# Editing a nanobody against a DUF1330 domain-containing protein

The site on this target, a DUF1330 domain-containing protein from Cellvibrionaceae, posed a problem of mixed chemistry. Nonpolar side chains on its helices and strands lay among lysine, arginine and glutamate residues, so a binder had to fit a surface on which water is much easier to displace in some places than in others.

Target sequence: MSKNNQPAFLLVCGETTGAPMDPEYVKRSAPIAMQTGLMPIAIGEVGNQVEVLEGELPEGVGFVAIEQFPSMDALKEFYHSEQYQSAIPFRKDSFKINFLAAVDGLSQADLEARAKAAAELVE

Starting nanobody (VHH): QVQLQESGGGLVQPGGSLRLSCAASGRAEGAIASSWFRQAPGKEREFVAVAFLDDGSTFYADSVQGRFTVSRDDAKNTVYLQMNSLKPEDTAVYYCAITVLVYLGFFDFYWGQGTQVTVSS

The two are predicted to dock like this:
């Protein structure tokens, strides 16, 4: 039986200031990102890789990103680690974060259960 | 654009050693690190080791600390993983990766194809 681990997603919405990213941010954040299983899923500039189809993004938003973790526990380990927290001051000159949110994903078992339930309703 | 090719995997007895190689061809703009990951059957891929390009600093997963050493040969554009004191728990497909800094300072990876390491009596 598969474990019911759900992936988790870090949703990022913000704007660049135009300043290049401080290498110290990368040096501090990358090892813990790798250890916790961070996988980039999407990164896009608004008006290029990101198209707003309906509604409005928060004012000033210039990019959107989605990063996946194997679980919410892994995502929280990454974000709350001493290593990542120490990196945050080094990104502030380059990023203005509008929001940074953690979202539970659906497990494969949950998706299969939802598909089965939906098929039963059609009958 | 960048291609990664691992080699050096095989069957080895517990306590033995292997050296994995990862040759890169092509260019990876924004490359900041070379790294190794592994995936055992039925498990998620896990971090093993990383070497940063700028200063050569290295980091290791706790499970391999003191037994594995990552190194680079810049002239050959090749990264190595020296694996000593191997245990059955080290059995996995080992992947090399190049970590790149992409737009906005986010990370991305270029992955190799993997090489099997089996530690068994």
């Amino acid at each position: 039986m598969s474990k019911n681990n759900q992936p988790a997603f870090l949703l990022v919405c913000g704007e660049t200031t135009g300043a290049p990213m401080d290498p110290e941010y990368v040096k501090r954040s990358a090892p813990i990102a790798m250890q916790t299983g961070l996988m980039p899923i999407a990164i896009g500039e608004v008006g290029n890789q990101v198209e707003v189809l309906e509604g409005e993004l928060p004012e000033g938003v210039g990019f959107v990103a989605i990063e996946q973790f194997p679980s919410m526990d892994a995502l929280k380990e990454f974000y709350h680690s001493e290593q990542y927290q120490s990196a945050i001051p080094f990104r502030k000159d380059s990023f203005k974060i509008n929001f940074l949110a953690a979202v539970d994903g659906l497990s494969q078992a949950d998706l299969e259960a939802r598909a089965k339930a939906a098929a039963e309703l059609v009958e | 654009q960048v291609q990664l090719q691992e080699s050096g995997g095989g069957l080895v007895q517990p306590g033995g050693s292997l050296r994995l190689s990862c040759a890169a061809s092509g260019r990876a703009e924004g490359a900041i690190a070379s790294s190794w990951f592994r995936q055992a059957p039925g498990k998620e891929r896990e971090f093993v080791a990383v070497a940063f390009l700028d200063d050569g600093s290295t980091f290791y997963a706790d499970s391999v600390q003191g037994r594995f050493t990552v190194s680079r040969d810049d002239a050959k554009n090749t990264v190595y993983l020296q694996m000593n004191s191997l245990k059955p728990e080290d059995t996995a497909v080992y992947y090399c990766a190049i970590t790149v800094l992409v737009y906005l300072g986010f990370f991305d990876f270029y992955w190799g194809q993997g090489t099997q390491v089996t530690v068994s009596s």

All structures and outcomes were computed predictions, and none was checked by experiment. Numbering is sequential along each chain and follows no antibody scheme. Every edit was made in the binder, and each variant was built on and compared with the best design so far.

## T99L

T99L, in CDR3, rendered the binder more potent in predicted binding and was carried forward. The threonine had rested against target M34, whereas the leucine only grazed target A30. Leucine is larger and more hydrophobic, but these contacts did not explain the gain.

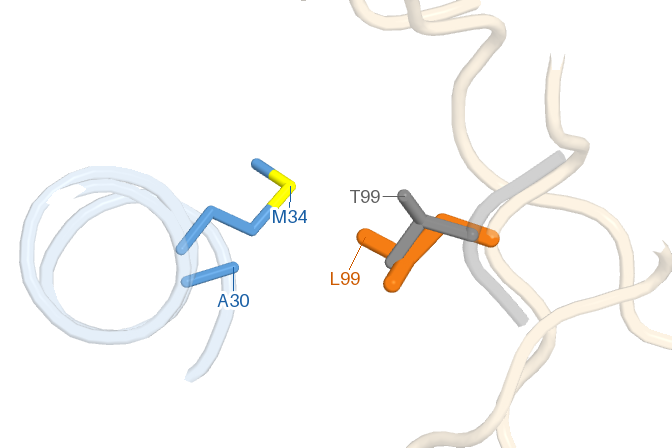
T99L beside target A30 and M34, with the old side chain in gray, the new one in orange and target residues in blue. Throughout, dashed lines are the polar contacts of just the one model drawn; the text follows the consensus of the predictions, so the two can differ.

## F52Y

Variant F52Y behaved as a poorer binder in the model and was dropped. This CDR2 phenylalanine had lain against target K27 and P31. Tyrosine stayed on K27 and hydrogen-bonded to its backbone but left P31, suggesting that the polar bond did not repay the lost nonpolar contact.

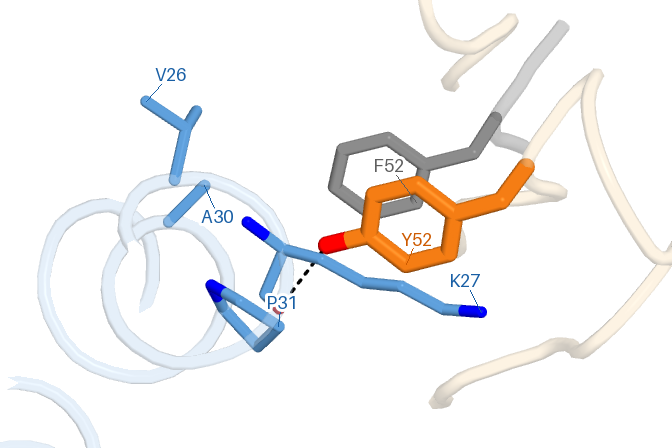
F52Y with target V26, K27, A30 and P31.

## S57A+L104I

If tested, S57A+L104I would be expected to fall behind the best design so far, and it was not kept. In CDR2, alanine gave up the serine's faint contact with target K27. In CDR3, isoleucine met target T16, F63 and F95 just as leucine had, although binder L101 lost target V26. The branched isoleucine may have shifted the loop, but neither edit was isolated.

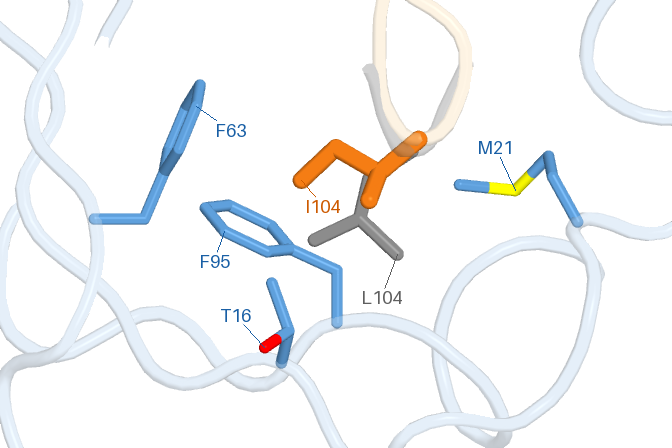
L104I with target T16, M21, F63 and F95.

## D54E

The next edit, D54E in CDR2, hurt predicted binding and was discarded. Aspartate had formed a salt bridge with target K27, while glutamate merely brushed target P23. Binder F52 gained target A30, but binder L101 and D108 lost target V26 and P40, respectively. As the charge was unchanged, the extra length probably fitted poorly.

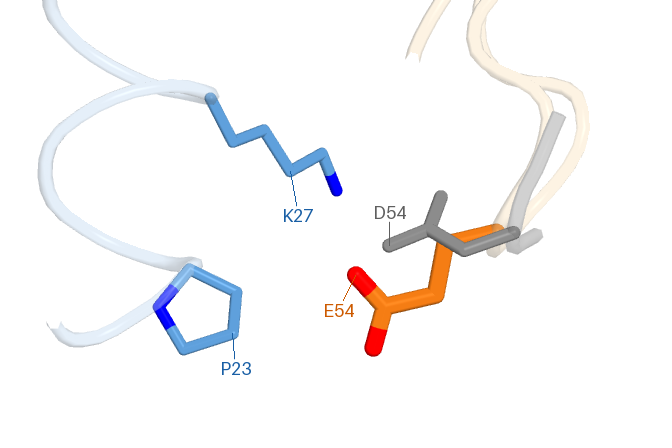
D54E with target P23 and K27.

## L104G+G105Y

The L104G+G105Y variant, modelled in complex with the target, appeared to be a stronger binder, and both CDR3 edits were retained. Position 104 gave up target T16, F63 and F95 for a light touch on M21. Position 105, previously in only faint contact, now lay against target T16, M21 and F95 and hydrogen-bonded to the backbone of A19.

Binder Y103 exchanged target E45 for a hydrogen bond to Q49. Binder F52 and F107 gained target A30 and S29, respectively, and binder F106 lost target E67. In effect, the bulky side chain moved one position along the loop, where a ring may have suited the nonpolar surface better.

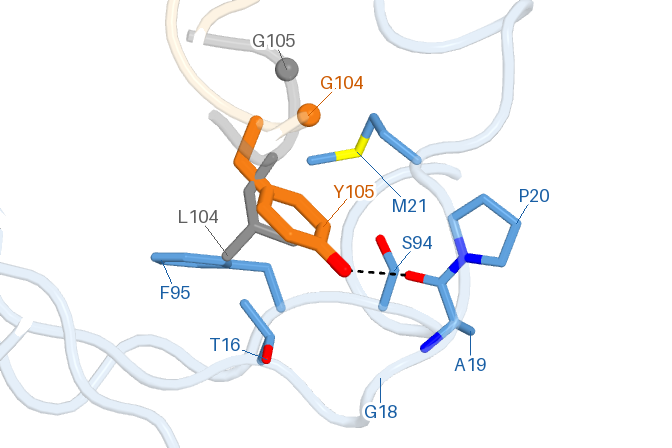
L104G+G105Y with target residues including T16, A19, M21 and F95.

## F59P+Y103V+F106L

Under F59P+Y103V+F106L, predicted affinity fell sharply, and the variant was rejected. Proline in CDR2 only skimmed target P31 and Q35, where phenylalanine had sat firmly on P31. In CDR3, valine lost target I43, F63 and the Q49 hydrogen bond, while leucine kept target I43, F63 and A65 but missed F95. Each edit removed an aromatic ring, so the cost could have been shared.

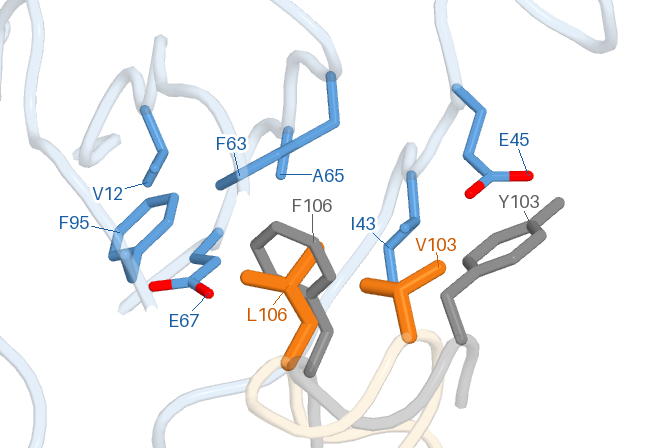
Y103V+F106L with target residues including I43, E45, F63, A65 and F95.

## F59I+Y105N+F107L

F59I+Y105N+F107L made the binder far less potent in predicted binding and was set aside. Isoleucine preserved the contact with target P31. Asparagine met target R91 and F95 but lost T16, M21 and the bond to A19. Binder F107, in CDR3, had spanned target helix residues V26, S29, A30 and A33, of which leucine reached only A30. Binder Y103 regained target E45, but the smaller side chains probably left too much surface uncovered.

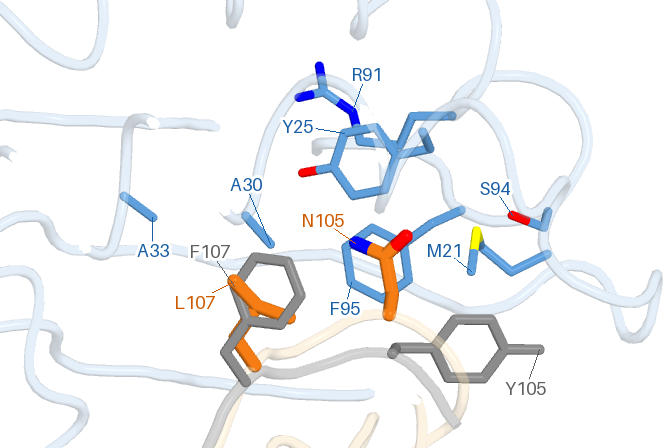
Y105N+F107L with target residues including M21, A30, A33, R91 and F95.

## F59L+Y105N

Variant F59L+Y105N behaved as a compromised binder in the prediction and was not retained. Leucine held target P31 and added Q35. Asparagine contacted target M21, R91 and F95, again without T16 or the A19 bond. The milder penalty hinted that F107L had contributed to the preceding result, although the two variants also differed at position 59.

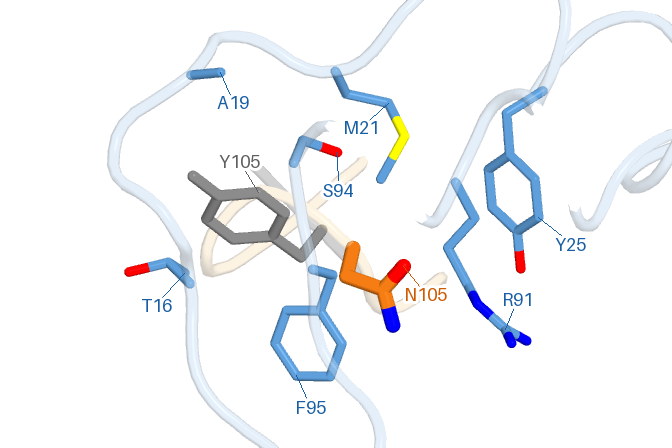
Y105N with target residues including T16, A19, M21, R91 and F95.

## Y103R+D108I

In a test, Y103R+D108I would be expected to finish far behind the best design so far, which therefore stood. Arginine formed a salt bridge with target E45 but gave up the tyrosine's contacts with I43, F63 and Q49. Further along CDR3, isoleucine only grazed target P40, on which aspartate had rested. The charge pair apparently could not offset these losses, perhaps because salt bridges must compete with water.

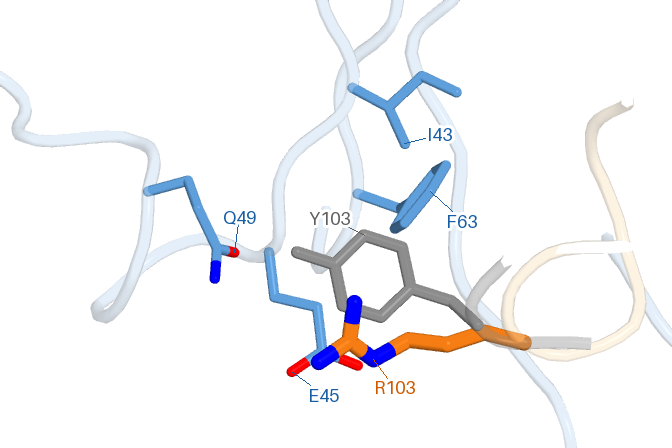
Y103R with target I43, E45, Q49 and F63.

## I32V+D54S+F59W

Next came I32V+D54S+F59W, which helped predicted binding and became the best design so far. Valine in CDR1 kept target V26, and tryptophan kept target P31. Serine traded the salt bridge to target K27 for contact with P23, while binder D55 settled against K27 and binder Y103 gained target E45.

A broad indole ring can stack well on proline, and D55 still paired with the target lysine, which may have made a second acid dispensable. No single edit could be credited.

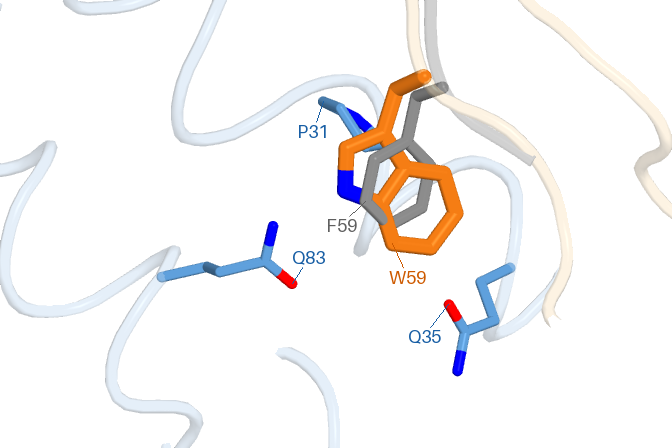
F59W with target P31, Q35 and Q83.

## Y105F

The Y105F variant, modelled with the target, seemed about equal as a binder, so tyrosine stayed. By this stage Y105 lay against target M21, Y25, R91 and F95, without its earlier backbone bond. Phenylalanine kept these partners and added target I97, suggesting that the ring mattered more than the hydroxyl.

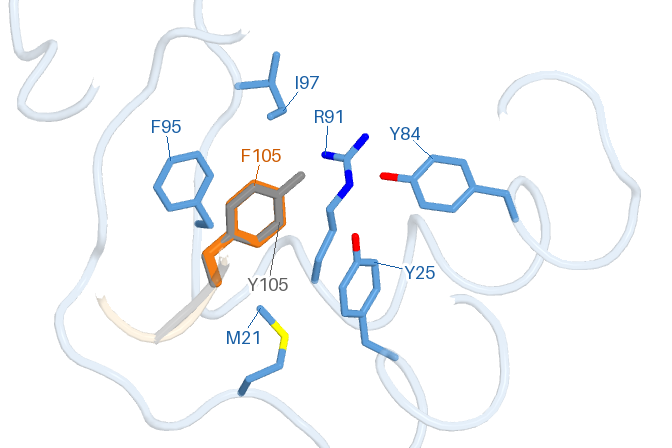
Y105F with target residues including M21, Y25, R91, F95 and I97.

## Y103F

Under Y103F, computed affinity hardly moved, and the edit was not adopted. Phenylalanine covered the same target strand residues, I43, G44, E45 and F63, but could not hydrogen-bond to Q49. That bond therefore seemed to add little to what the ring supplied.

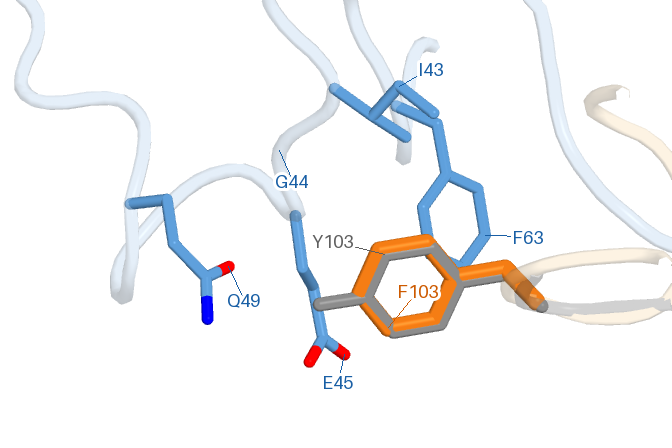
Y103F with target I43, G44, E45, Q49 and F63.

## L101K

L101K, in CDR3, rendered the modelled binder much less potent and was discarded. Leucine had contacted target M21 and V26, and lysine kept only M21. The loop's other contacts also shifted: binder Y103 left target G44 and E45 and leaned on Q49, and binder F107 exchanged target S29 for M21. A charge between nonpolar side chains was probably costly to desolvate.

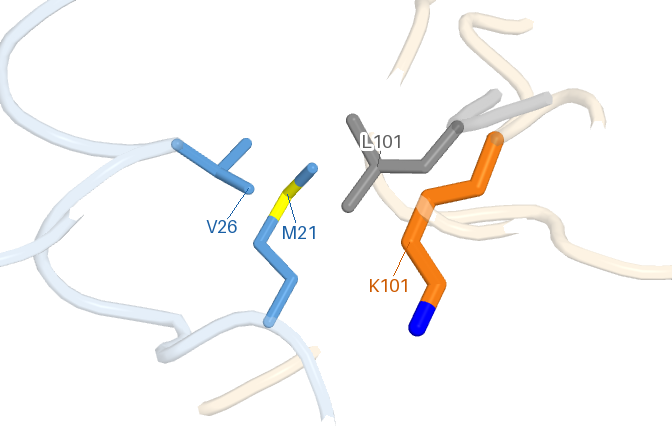
L101K with target M21 and V26.

## W59H+L101F+Y103N

Variant W59H+L101F+Y103N behaved as a severely compromised binder in the model and was dropped. Histidine kept target P31 and hydrogen-bonded to Q35, and phenylalanine added target Y25 to M21 and V26. Asparagine, however, lost the tyrosine's whole strand patch and Q49 bond, and binder Y105 lost target M21. The missing ring at 103 was a plausible cause, although crowding by F101 or the smaller ring at 59 could have contributed.

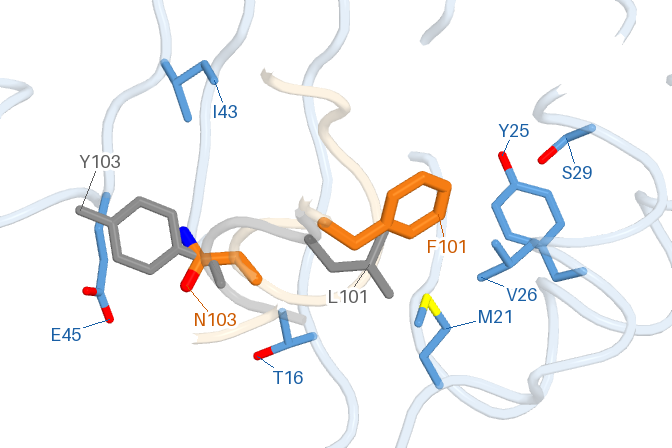
L101F+Y103N with target residues including M21, Y25, V26, I43 and E45.

## F106W

If tested, F106W would be expected to trail the best design so far, so phenylalanine remained. Both rings contacted target V12, I43, F63, A65 and F95. Nearby, binder Y103 lost target G44 and E45, and binder Y105 moved from target Y25 to T16, S94 and the A19 backbone. The larger ring may have displaced its neighbours without finding new partners of its own.

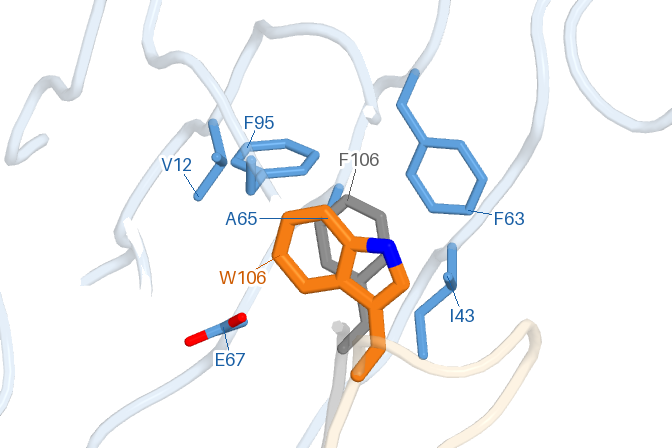
F106W with target V12, I43, F63, A65, E67 and F95.

## V50E+S57T+Y105V

The combination V50E+S57T+Y105V greatly hurt predicted binding and was rejected. In CDR2, glutamate only brushed target M34, against which valine had sat, while threonine made firmer contact with target K27. Valine at 105 kept target F95 but lost M21, Y25 and R91. Both the acid beside a methionine and the missing ring were plausible liabilities.

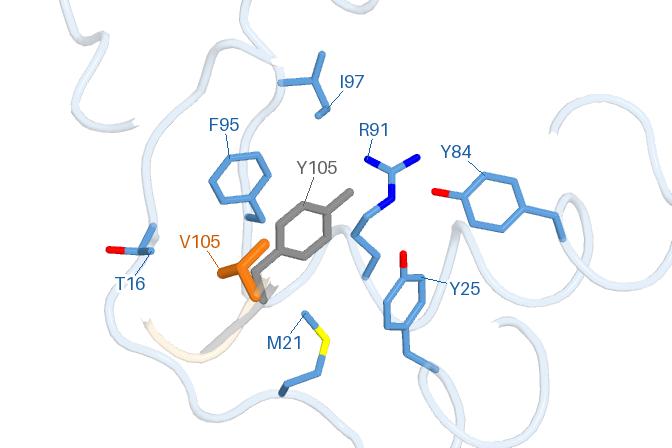
Y105V with target residues including M21, Y25, R91 and F95.

## L99G+Y105F+F106M

The L99G+Y105F+F106M variant, modelled in the complex, appeared to be a far weaker binder and was not kept. Glycine removed the contact that L99 had by then formed with target M34. F105 met only target F63 and F95, and M106 only target I43 and E67, while binder F107 lost target S29 and A33. Because Y105F alone had been roughly neutral, the other edits were the likelier causes.

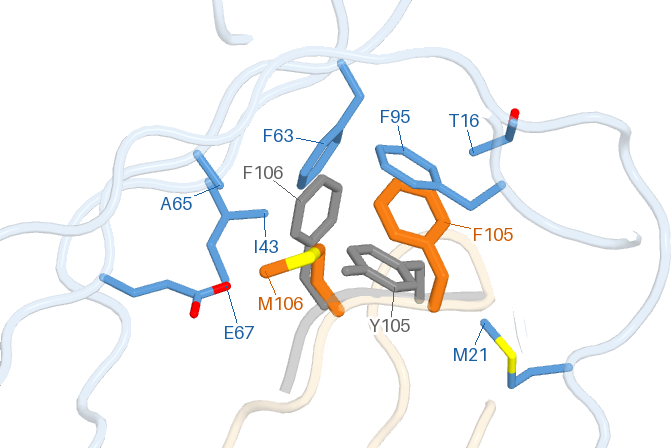
Y105F+F106M with target residues including I43, F63, A65, E67 and F95.

## The final design: I32V+D54S+F59W+T99L+L104G+G105Y

The best design overall combined T99L, L104G+G105Y and I32V+D54S+F59W. It was predicted to bind far better than the starting nanobody, and its interface was modelled with confidence.

Final sequence: QVQLQESGGGLVQPGGSLRLSCAASGRAEGAVASSWFRQAPGKEREFVAVAFLSDGSTWYADSVQGRFTVSRDDAKNTVYLQMNSLKPEDTAVYYCAILVLVYGYFFDFYWGQGTQVTVSS

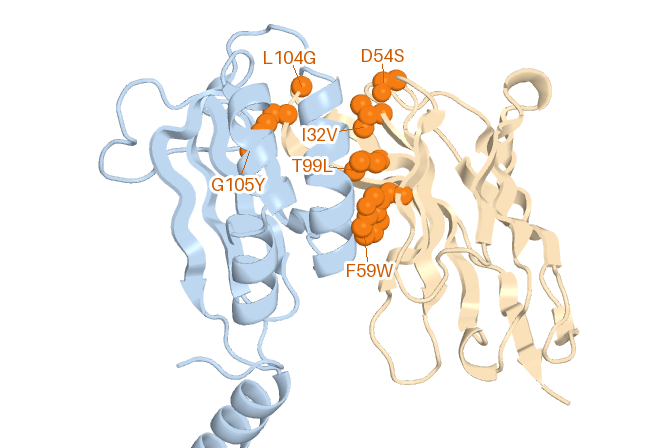
The whole final complex, with the target in pale blue, the binder in pale orange and side chains that differ from the start as orange spheres.

The predictions favored an aromatic CDR3 spread across the target's strands and helices. Binder Y103 and F106 covered the strands around target I43 and F63, binder Y105 lay by target M21 and F95, and binder F107 followed the target helix from V26 to A33. Tyrosine and phenylalanine served about equally at 103 and 105, while phenylalanine outperformed tryptophan at 106.

Nonpolar side chains supported these rings. Binder L101 met target M21 and V26, binder F52 and W59 met target P31, and binder F37, F47, V50, L99 and F109 surrounded target M34. Binder D55 supplied the salt bridge to target K27, although it, F37, F47 and F109 were never varied.

The predictions argued directly against lysine at 101, tyrosine at 52 and glutamate at 54. Less directly, through combined edits, they disfavored nonaromatic side chains at 103, 105, 106 and 107, glycine at 99 and an acid at 50. Overall, they favored keeping the target's nonpolar surface covered over trading that coverage for a new hydrogen bond or salt bridge.